# YmgD protein: a minibinder on a methionine-rich helical site

The target is YmgD protein from Roseobacteraceae; the sequence used may be only one domain of it. The site poses a mixed chemical problem. Its middle is greasy, built from methionine, leucine, valine and phenylalanine side chains, while its edges carry serines, histidines, asparagines and several acidic aspartates. A binder has to bury enough hydrophobic surface to hold the middle and still offer polar or positively charged groups to the rim. Everything below, structures and binding outcomes alike, was computed and not measured at the bench.

Target sequence: MHNIIKIAAVAAVALTASSASAQMDAEMSRILDAAMPYMHHSCESVLANYGEDENQVAEIVRLMVAVSLFNREYNIEAMFPDETERATLKDKFTAALEEKCEADPNTLLAGAVDAAVEDAVH

Starting binder, 69 residues: ESDMERYERLMRAAERALPRAVELARERGVEPSEDIIERMHKRLIIIAFTGGRAPTDEEIEAVYRAVIQ

Predicted structure:
């Protein structure tokens, strides 16, 4: 009786792990699909097209950050568990992104975002 | 180069890199399924757009690790 319950629990855990893997792949596909309409924009052209809607620009940047973090396999909460550290990280990212876009406004925004993520975490 | 010309160049660069990722898997004894190839392709697209250039050999190696292992 006790051993049979343990066998059922192991089988359930294995199925749960498979479901989690499938969700991670689906999550990446949804993020990329949402970001793809914006991937052609430079820093300058995203502002030219959406600059009067600050919420839209922020969402575009958030999508590109999600693409960057997923591709690099970063878990920000695990890497920076202290809330003060995460606030500093956001400030570093914002400053790095502004610097990269000011240096070359025609750079691809997705590339500038990814480079800014890397600068902020290191 | 216009935004759309750069977009097309980077999409083609990712597409051309895909056979090399598949070849690396085969060299290591893995025949990738259609699903695995599609996941490799999506990662190569991300790499090309974040790097602003064709994926490097090191980046293609990293795609193998992320998708197959």
């Amino acid at each position: 009786m006790h051993n049979i319950i343990k066998i059922a629990a192991v089988a359930a855990v294995a199925l749960t792990a498979s479901s989690a893997s499938a969700q991670m792949d689906a999550e990446m596909s949804r993020i990329l699909d949402a970001a793809m309409p914006y991937m052609h924009h430079s820093c300058e052209s995203v502002l030219a097209n959406y600059g009067e809607d600050e919420n839209q620009v922020a969402e575009i940047v958030r999508l590109m950050v999600a693409v960057s973090l997923f591709n690099r396999e970063y878990n920000i909460e695990a890497m920076f568990p202290d809330e003060t550290e995460r606030a500093t990280l956001k400030d570093k990212f914002t400053a790095a992104l502004e610097e990269k876009c000011e240096a070359d406004p025609n750079t691809l925004l997705a590339g500038a975002v990814d480079a800014a993520v890397e600068d902020a975490v290191h | 180069e216009s935004d759309m010309e750069r977009y097309e160049r980077l999409m083609r660069a990712a597409e051309r890199a895909l056979p090399r990722a598949v070849e690396l898997a085969r060299e290591r004894g893995v025949e990738p399924s259609e699903d695995i190839i599609e996941r490799m392709h999506k990662r190569l697209i991300i790499i090309a757009f974040t790097g602003g250039r064709a994926p490097t050999d090191e980046e293609i190696e990293a795609v193998y690790r992320a998708v197959i292992q």

The starting binder met the target with two helices. On helix 1, Asp3 and Met4 sat against the target's His40, Arg6 reached the loop at Asn106 and Leu108, and Tyr7 packed on Met36 and His40. On helix 2, Arg39 paired with the target's Asp25, Lys42 with Ser29 and Leu32, and Ile46 and Phe49 covered the hydrophobic middle. Each candidate below was built on the running best and compared with it.

## The polar rim: positions 6, 39 and 42

The first candidate carried R6E/R39Y. Its predicted binding strength was lower than that of the starting design, which remained the running best. Arg6 had hydrogen-bonded to the backbone of the target's Asn106 and packed on Leu108; Arg39 had formed a salt bridge with the target's Asp25. The model placed neither new side chain reliably. Both mutations removed a positive charge, a plausible handicap beside an acidic rim, but the pair does not show which one mattered more.

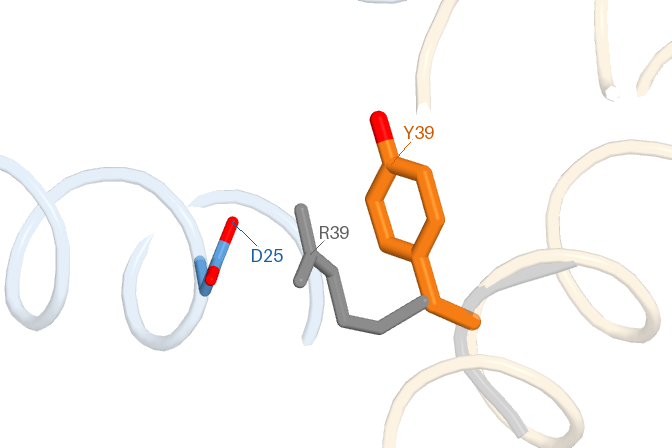
Close-up of R39Y, with the old side chain in gray, the new one in orange and the target's Asp25 in blue; the variant is laid onto the earlier design's pose. Here and below, any dashes link polar atoms that lie close in one sampled model; a bond that most other predictions lack is treated as absent in the text.

Next, R6M was introduced into the binder alone, and this decreased its predicted affinity for the target. The running best did not change. Met6 still packed on the target's Leu108, but the hydrogen bond to the Asn106 backbone was gone. The likely reason is that a nonpolar side chain could keep the greasy half of arginine's job but not the polar half.

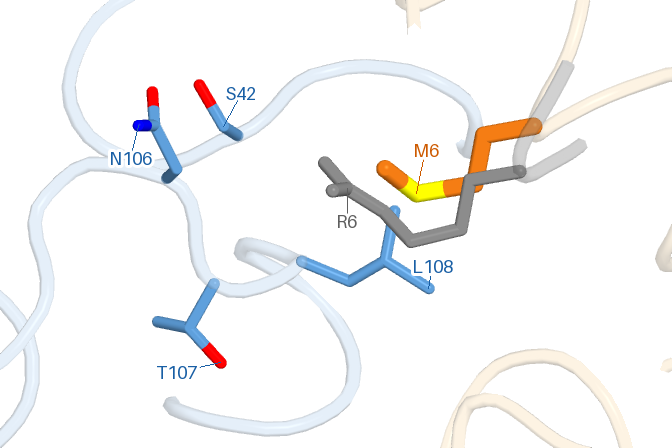
Close-up of R6M beside the target's Ser42, Asn106, Thr107 and Leu108.

The K42F change, on helix 2, was predicted to hurt binding, so Lys42 was kept. Lysine had hydrogen-bonded to the target's Ser29 while packing on Leu32. Phe42 kept the Leu32 contact and lost the hydrogen bond, and the neighbouring binder residue Arg39 no longer packed on the target's Asp25. Phenylalanine probably failed here because it has no polar group to offer the serine.

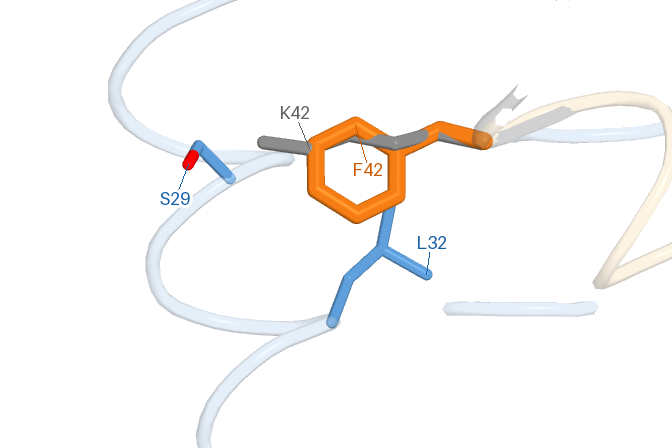
Close-up of K42F beside the target's Ser29 and Leu32.

## The Met39 and Leu108 side: positions 7, 10 and 49

Mutation L10V; predicted binding call: unchanged relative to the running best, which stayed in place. Leu10 only grazed the target's Leu108, and Val10 did the same. The binder's Tyr7 picked up packing on the target's Met39, with no visible benefit in the prediction. Trading one small hydrophobic side chain for another at such a marginal contact would be expected to matter little.

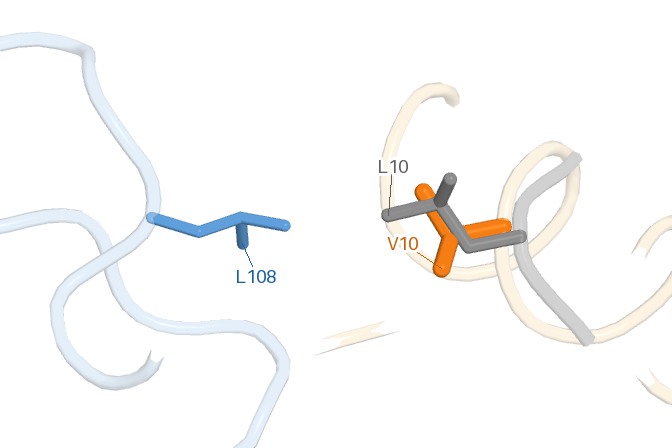
Close-up of L10V beside the target's Leu108.

The binder was then altered by L10G/F49Q, and its predicted grip on the target was loosened. Neither mutation was carried forward. Phe49 had packed on the target's Met39, whereas the model settled on no dependable position for Gln49 or Gly10. Replacing an aromatic ring with a polar amide against a methionine is a reasonable suspect, although the loss of the Leu10 side chain came with it and the two cannot be separated.

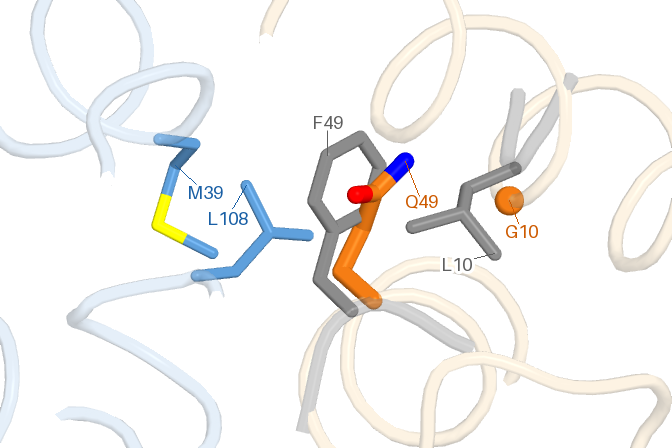
Close-up of F49Q and L10G beside the target's Met39 and Leu108.

For the Y7F/F49V variant, predicted binding strength was much higher than for the running best, and it became the new running best. Phe7 kept the contacts that Tyr7 had made with the target's Met36 and His40 and added Met39. Val49 still packed on Met39, while the binder's Ile45 lost its contact with Met36. Losing the tyrosine hydroxyl may have suited a methionine-lined surface, but this candidate alone could not assign the gain to either mutation.

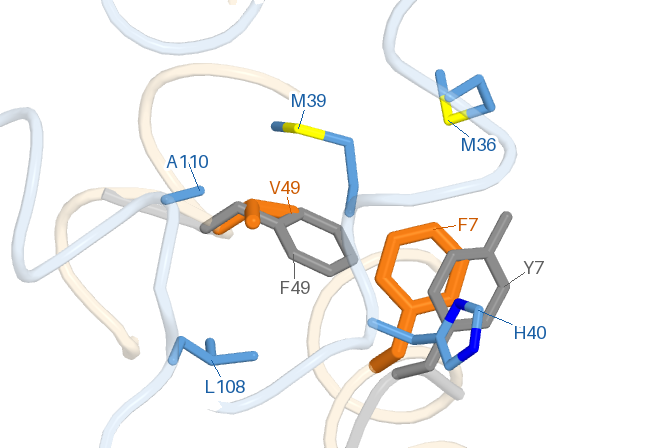
Close-up of Y7F and F49V beside the target's Met36, Met39, His40, Leu108 and Ala110.

## Position 19 and the hydrophobic middle

Introducing P19K into the binder increased its predicted affinity for the target, and the mutation was carried forward. Position 19 lies on helix 1 and had no steady contact with the target either before or after. The one recorded change was the loss of a salt bridge between the binder's Arg43 and the target's Glu73, which does not account for a gain. Lysine generally suits a helix better than proline, so a steadier binder is possible, but the contacts do not show it.

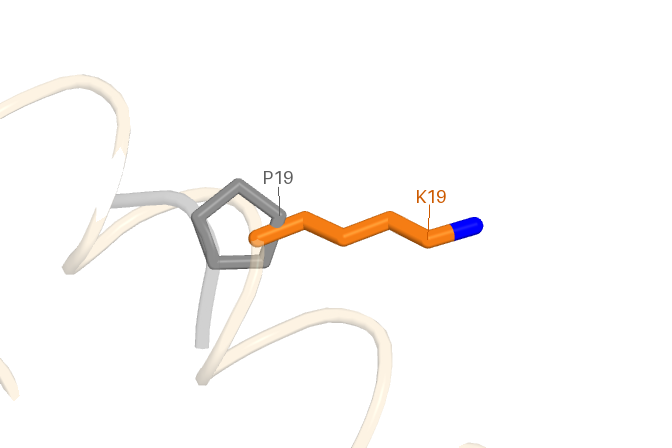
Close-up of P19K, where no target residue is close enough to be drawn.

The I46L change was predicted to hurt binding badly, and Ile46 stayed. Isoleucine had packed on the target's Met28, Leu32, Val67 and Asn71. Leu46 kept the first three, exchanged Asn71 for Phe70, and came with the loss of the salt bridge between the binder's Lys42 and the target's Asp33. The two side chains are equally large and greasy, so the difference probably lies in their branching and fit.

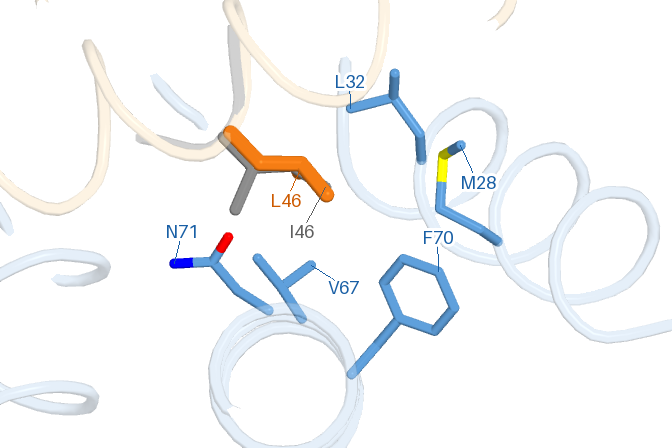
Close-up of I46L beside the target's Met28, Leu32, Val67, Phe70 and Asn71.

Mutations F7Y/V49A; predicted binding call: greatly weakened relative to the running best, which was retained. Tyr7 kept the target's Met39 and His40 but lost Met36. Ala49 merely skimmed Met39, Leu108, Ala110 and Gly111, where Val49 had packed on Met39. The binder's Thr50 gained packing on Ala110, evidently without compensating. A smaller residue at 49 and a polar hydroxyl at 7 both seem poor matches for this greasy surface, but their shares cannot be told apart.

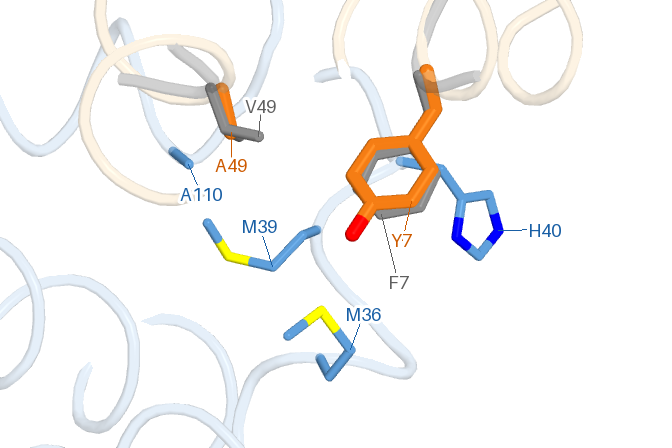
Close-up of F7Y and V49A beside the target's Met36, Met39, His40 and Ala110.

## Where the binder meets His40 and Leu108

The binder was altered by R6W, and its predicted grip on the target was greatly loosened; Arg6 was kept. Trp6 packed on the target's Thr107 and Leu108 but lost the hydrogen bond to the Asn106 backbone. Nearby, the binder's Asp3 left His40 and hydrogen-bonded to Ser42 instead. The bulky ring may have disturbed this corner, and its added packing did not make up for the lost arginine.

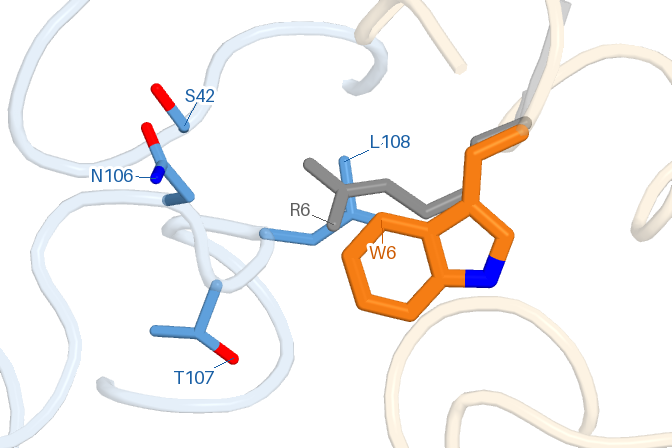
Close-up of R6W beside the target's Ser42, Asn106, Thr107 and Leu108.

For the F7V variant, predicted binding strength was far lower than for the running best, so Phe7 remained. Val7 held on to the target's His40 but lost both Met36 and Met39. Thr50 of the binder gained packing on Ala110. Valine is nonpolar too, so the shortfall was probably one of size: it is too small to cover what the phenylalanine ring covered.

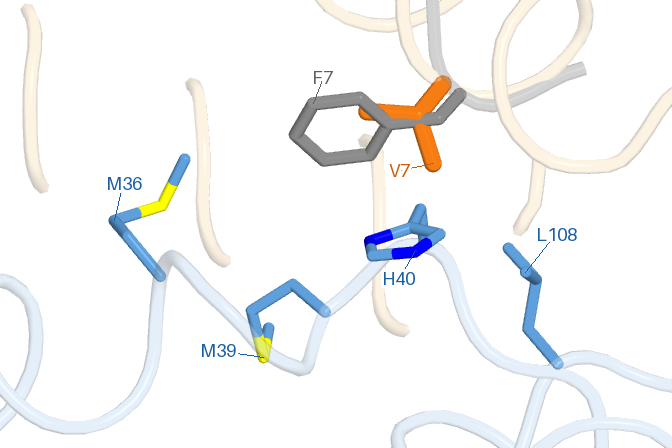
Close-up of F7V beside the target's Met36, Met39, His40 and Leu108.

Introducing V49F into the binder increased its predicted affinity for the target, and the variant became the running best. This brought back the starting residue at position 49, now alongside Phe7 and Lys19. Phe49 packed on the target's Leu108 as well as Met39, and the binder's Ile45 gained Leu32. The larger aromatic side chain likely buried more hydrophobic surface than valine had.

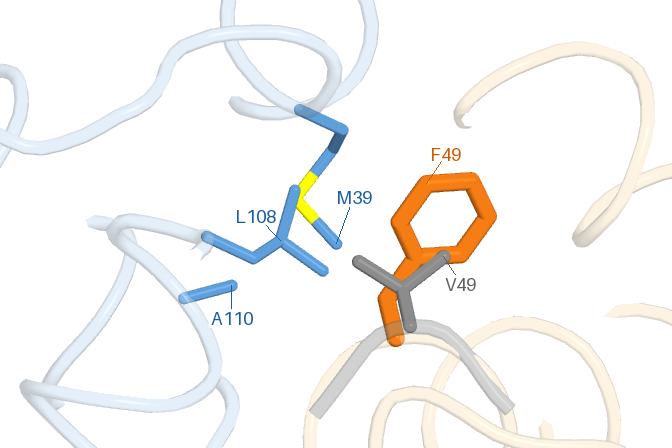
Close-up of V49F beside the target's Met39, Leu108 and Ala110.

The R6W change was tried again in this new background and was again predicted to hurt binding severely. It was not kept. Trp6 now hydrogen-bonded to the backbone of the target's His40 and packed on Ser42, Asn106, Thr107 and Leu108, more contacts than arginine had made. Yet elsewhere the binder's Arg39 lost Asp25, Lys42 lost Met28 and Phe49 lost Leu108. The gain at position 6 seems to have come at the expense of the rest of the interface.

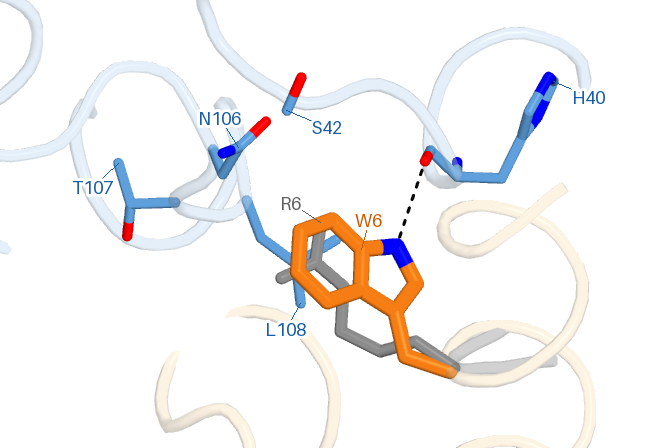
Close-up of R6W, in the background with Phe49, beside the target's His40, Ser42, Asn106, Thr107 and Leu108.

Mutation R6E; predicted binding call: greatly weakened relative to the running best, which stood. Glu6 still packed on the target's Leu108, but the hydrogen bond to the Asn106 backbone was lost. Unlike the first candidate, this one tested R6E alone. Reversing the charge probably cost more than the surviving packing could repay.

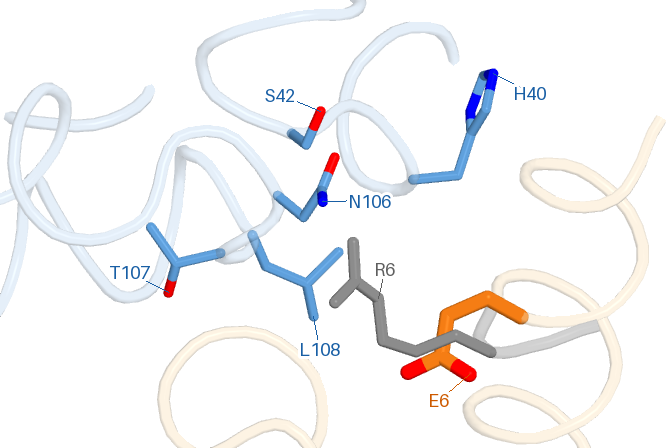
Close-up of R6E beside the target's His40, Ser42, Asn106, Thr107 and Leu108.

The binder was altered by F7T, and its predicted grip on the target was greatly loosened, so Phe7 stayed. Thr7 just brushed His40 and lost the target's two methionines. The binder's Asp3 and Met4 also lost their contacts with His40, and Asp3 its hydrogen bond to Ser45. Lys42, Ile45 and Ile46 of the binder all moved onto Met36, which did not rescue the prediction. Threonine is both small and polar, a poor replacement for a buried ring.

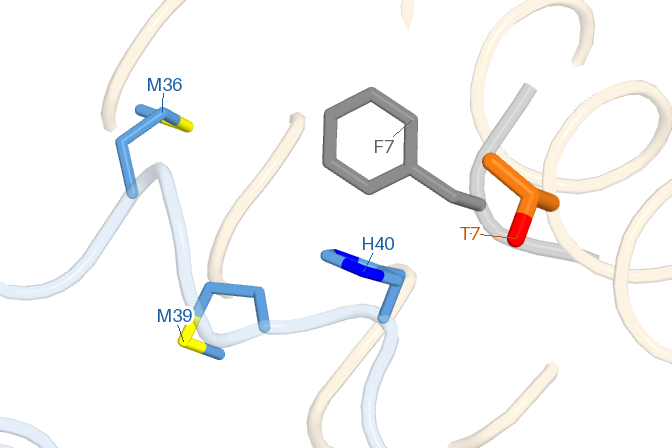
Close-up of F7T beside the target's Met36, Met39 and His40.

## Helix 2 across the target's helices

For the L10I/K42Q variant, predicted binding strength was far lower than for the running best, and neither mutation was adopted. Ile10 grazed the target's Leu108 just as Leu10 had. Gln42 kept the hydrogen bond to Ser29 and the packing on Leu32, but lost Met28 and the salt bridge that Lys42 had made with Asp33. The binder's Ile45 and Phe49 also lost Leu32 and Leu108 respectively. The missing positive charge is the likelier cause, though the pairing leaves room for doubt.

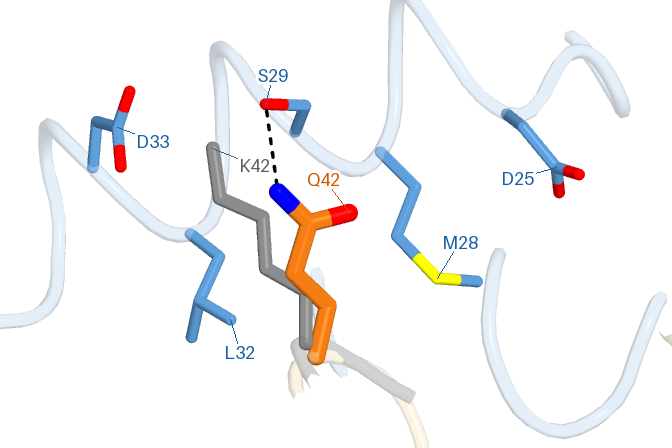
Close-up of K42Q beside the target's Asp25, Met28, Ser29, Leu32 and Asp33.

Introducing I45Y/I47T into the binder greatly decreased its predicted affinity for the target, and both isoleucines were retained. Tyr45 packed on the target's Leu32, Met36 and Met39, where Ile45 had reached only Leu32. In exchange, Phe7 lost Met36 and Met39, and the binder's Met11 lost Met36. Thr47 brushed Asn71 as Ile47 had. The bulkier tyrosine may have displaced Phe7 from the methionines, but I47T was present as well.

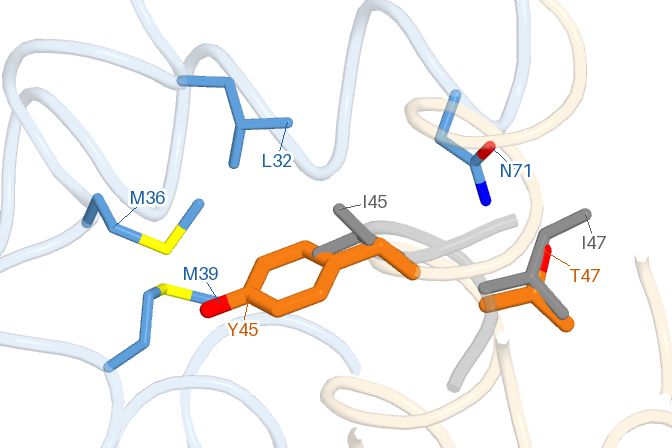
Close-up of I45Y and I47T beside the target's Leu32, Met36, Met39 and Asn71.

The I46Y/F49T change was predicted to hurt binding, and it was set aside. Tyr46 kept the target's Leu32, Val67 and Asn71 and gained Met39, but lost Met28. Thr49 kept Met39 and lost Leu108. The binder's Phe7 and Met11 both lost Met36, and Lys42 lost Met28. Swapping a ring for a small polar side chain at 49 probably contributed, but I46Y cannot be cleared.

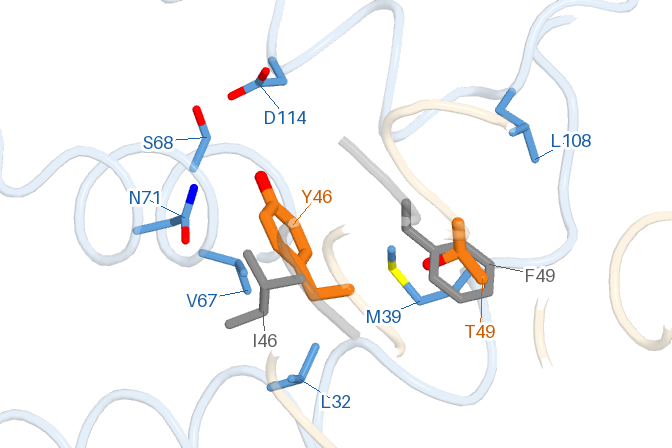
Close-up of I46Y and F49T beside the target's Leu32, Met39, Val67, Ser68, Asn71, Leu108 and Asp114.

Mutations K42N/T50W; predicted binding call: greatly weakened relative to the running best, which was left as it was. Asn42 packed only on the target's Leu32, without lysine's hydrogen bond to Ser29 or salt bridge with Asp33. Trp50 packed on Ser68, Asn71, Arg72 and Asp114, where Thr50 had touched only Asp114. Other binder contacts slipped: Phe7 lost Met39, Met11 lost Met36 and Arg43 lost Phe70. The shorter, uncharged asparagine is a plausible cause, but the tryptophan may share the blame.

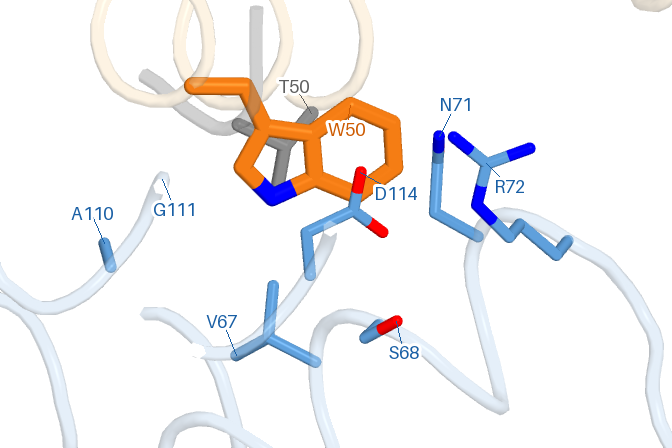
Close-up of T50W beside the target's Val67, Ser68, Asn71, Arg72, Ala110, Gly111 and Asp114.

## The final complex

The overall best was the variant with Phe7, Lys19 and Phe49. It differed from the starting design only by Y7F/P19K and was predicted to bind far more strongly.

Final binder: ESDMERFERLMRAAERALKRAVELARERGVEPSEDIIERMHKRLIIIAFTGGRAPTDEEIEAVYRAVIQ

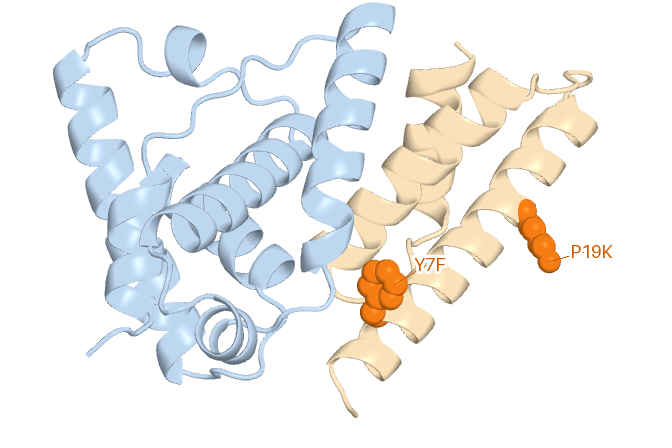
The whole final complex, with the target in pale blue, the binder in pale orange and the side chains that differ from the start as orange spheres.

## What this target wants from a binder

The predictions favor a greasy centre framed by positive charge. At position 7, facing the target's Met36, Met39 and His40, they favor phenylalanine: valine and threonine each failed alone, and tyrosine did worse in a paired change. Position 49, against Met39 and Leu108, favors phenylalanine over valine; glutamine, alanine and threonine also fared poorly there, though always with a partner mutation. Since Phe49 beat Val49 once Phe7 was present, the early gain from Y7F/F49V most likely came from Y7F.

Position 46 favors isoleucine over the equally greasy leucine, so shape appears to count as well as hydrophobicity. Tyrosine there, and at 45, was tested only in pairs that lost ground.

On the rim, position 6 calls for arginine, which combines packing on Leu108 with a hydrogen bond to the Asn106 backbone. Methionine, tryptophan and glutamate all did worse on their own. Position 42 favors lysine, which serves Ser29, Asp33 and the nearby hydrophobic residues together; phenylalanine failed alone, glutamine and asparagine in pairs. Arg39 sits well opposite Asp25, but its value was never isolated.

Position 10 tolerated valine and seems to matter little, while lysine at 19 helped for reasons the contacts do not reveal. The main things to avoid are small or polar side chains facing the methionines, loss of positive charge at the rim, and bulky aromatics added for their own contacts: at position 6, and possibly at 45 and 50, new packing came with losses elsewhere.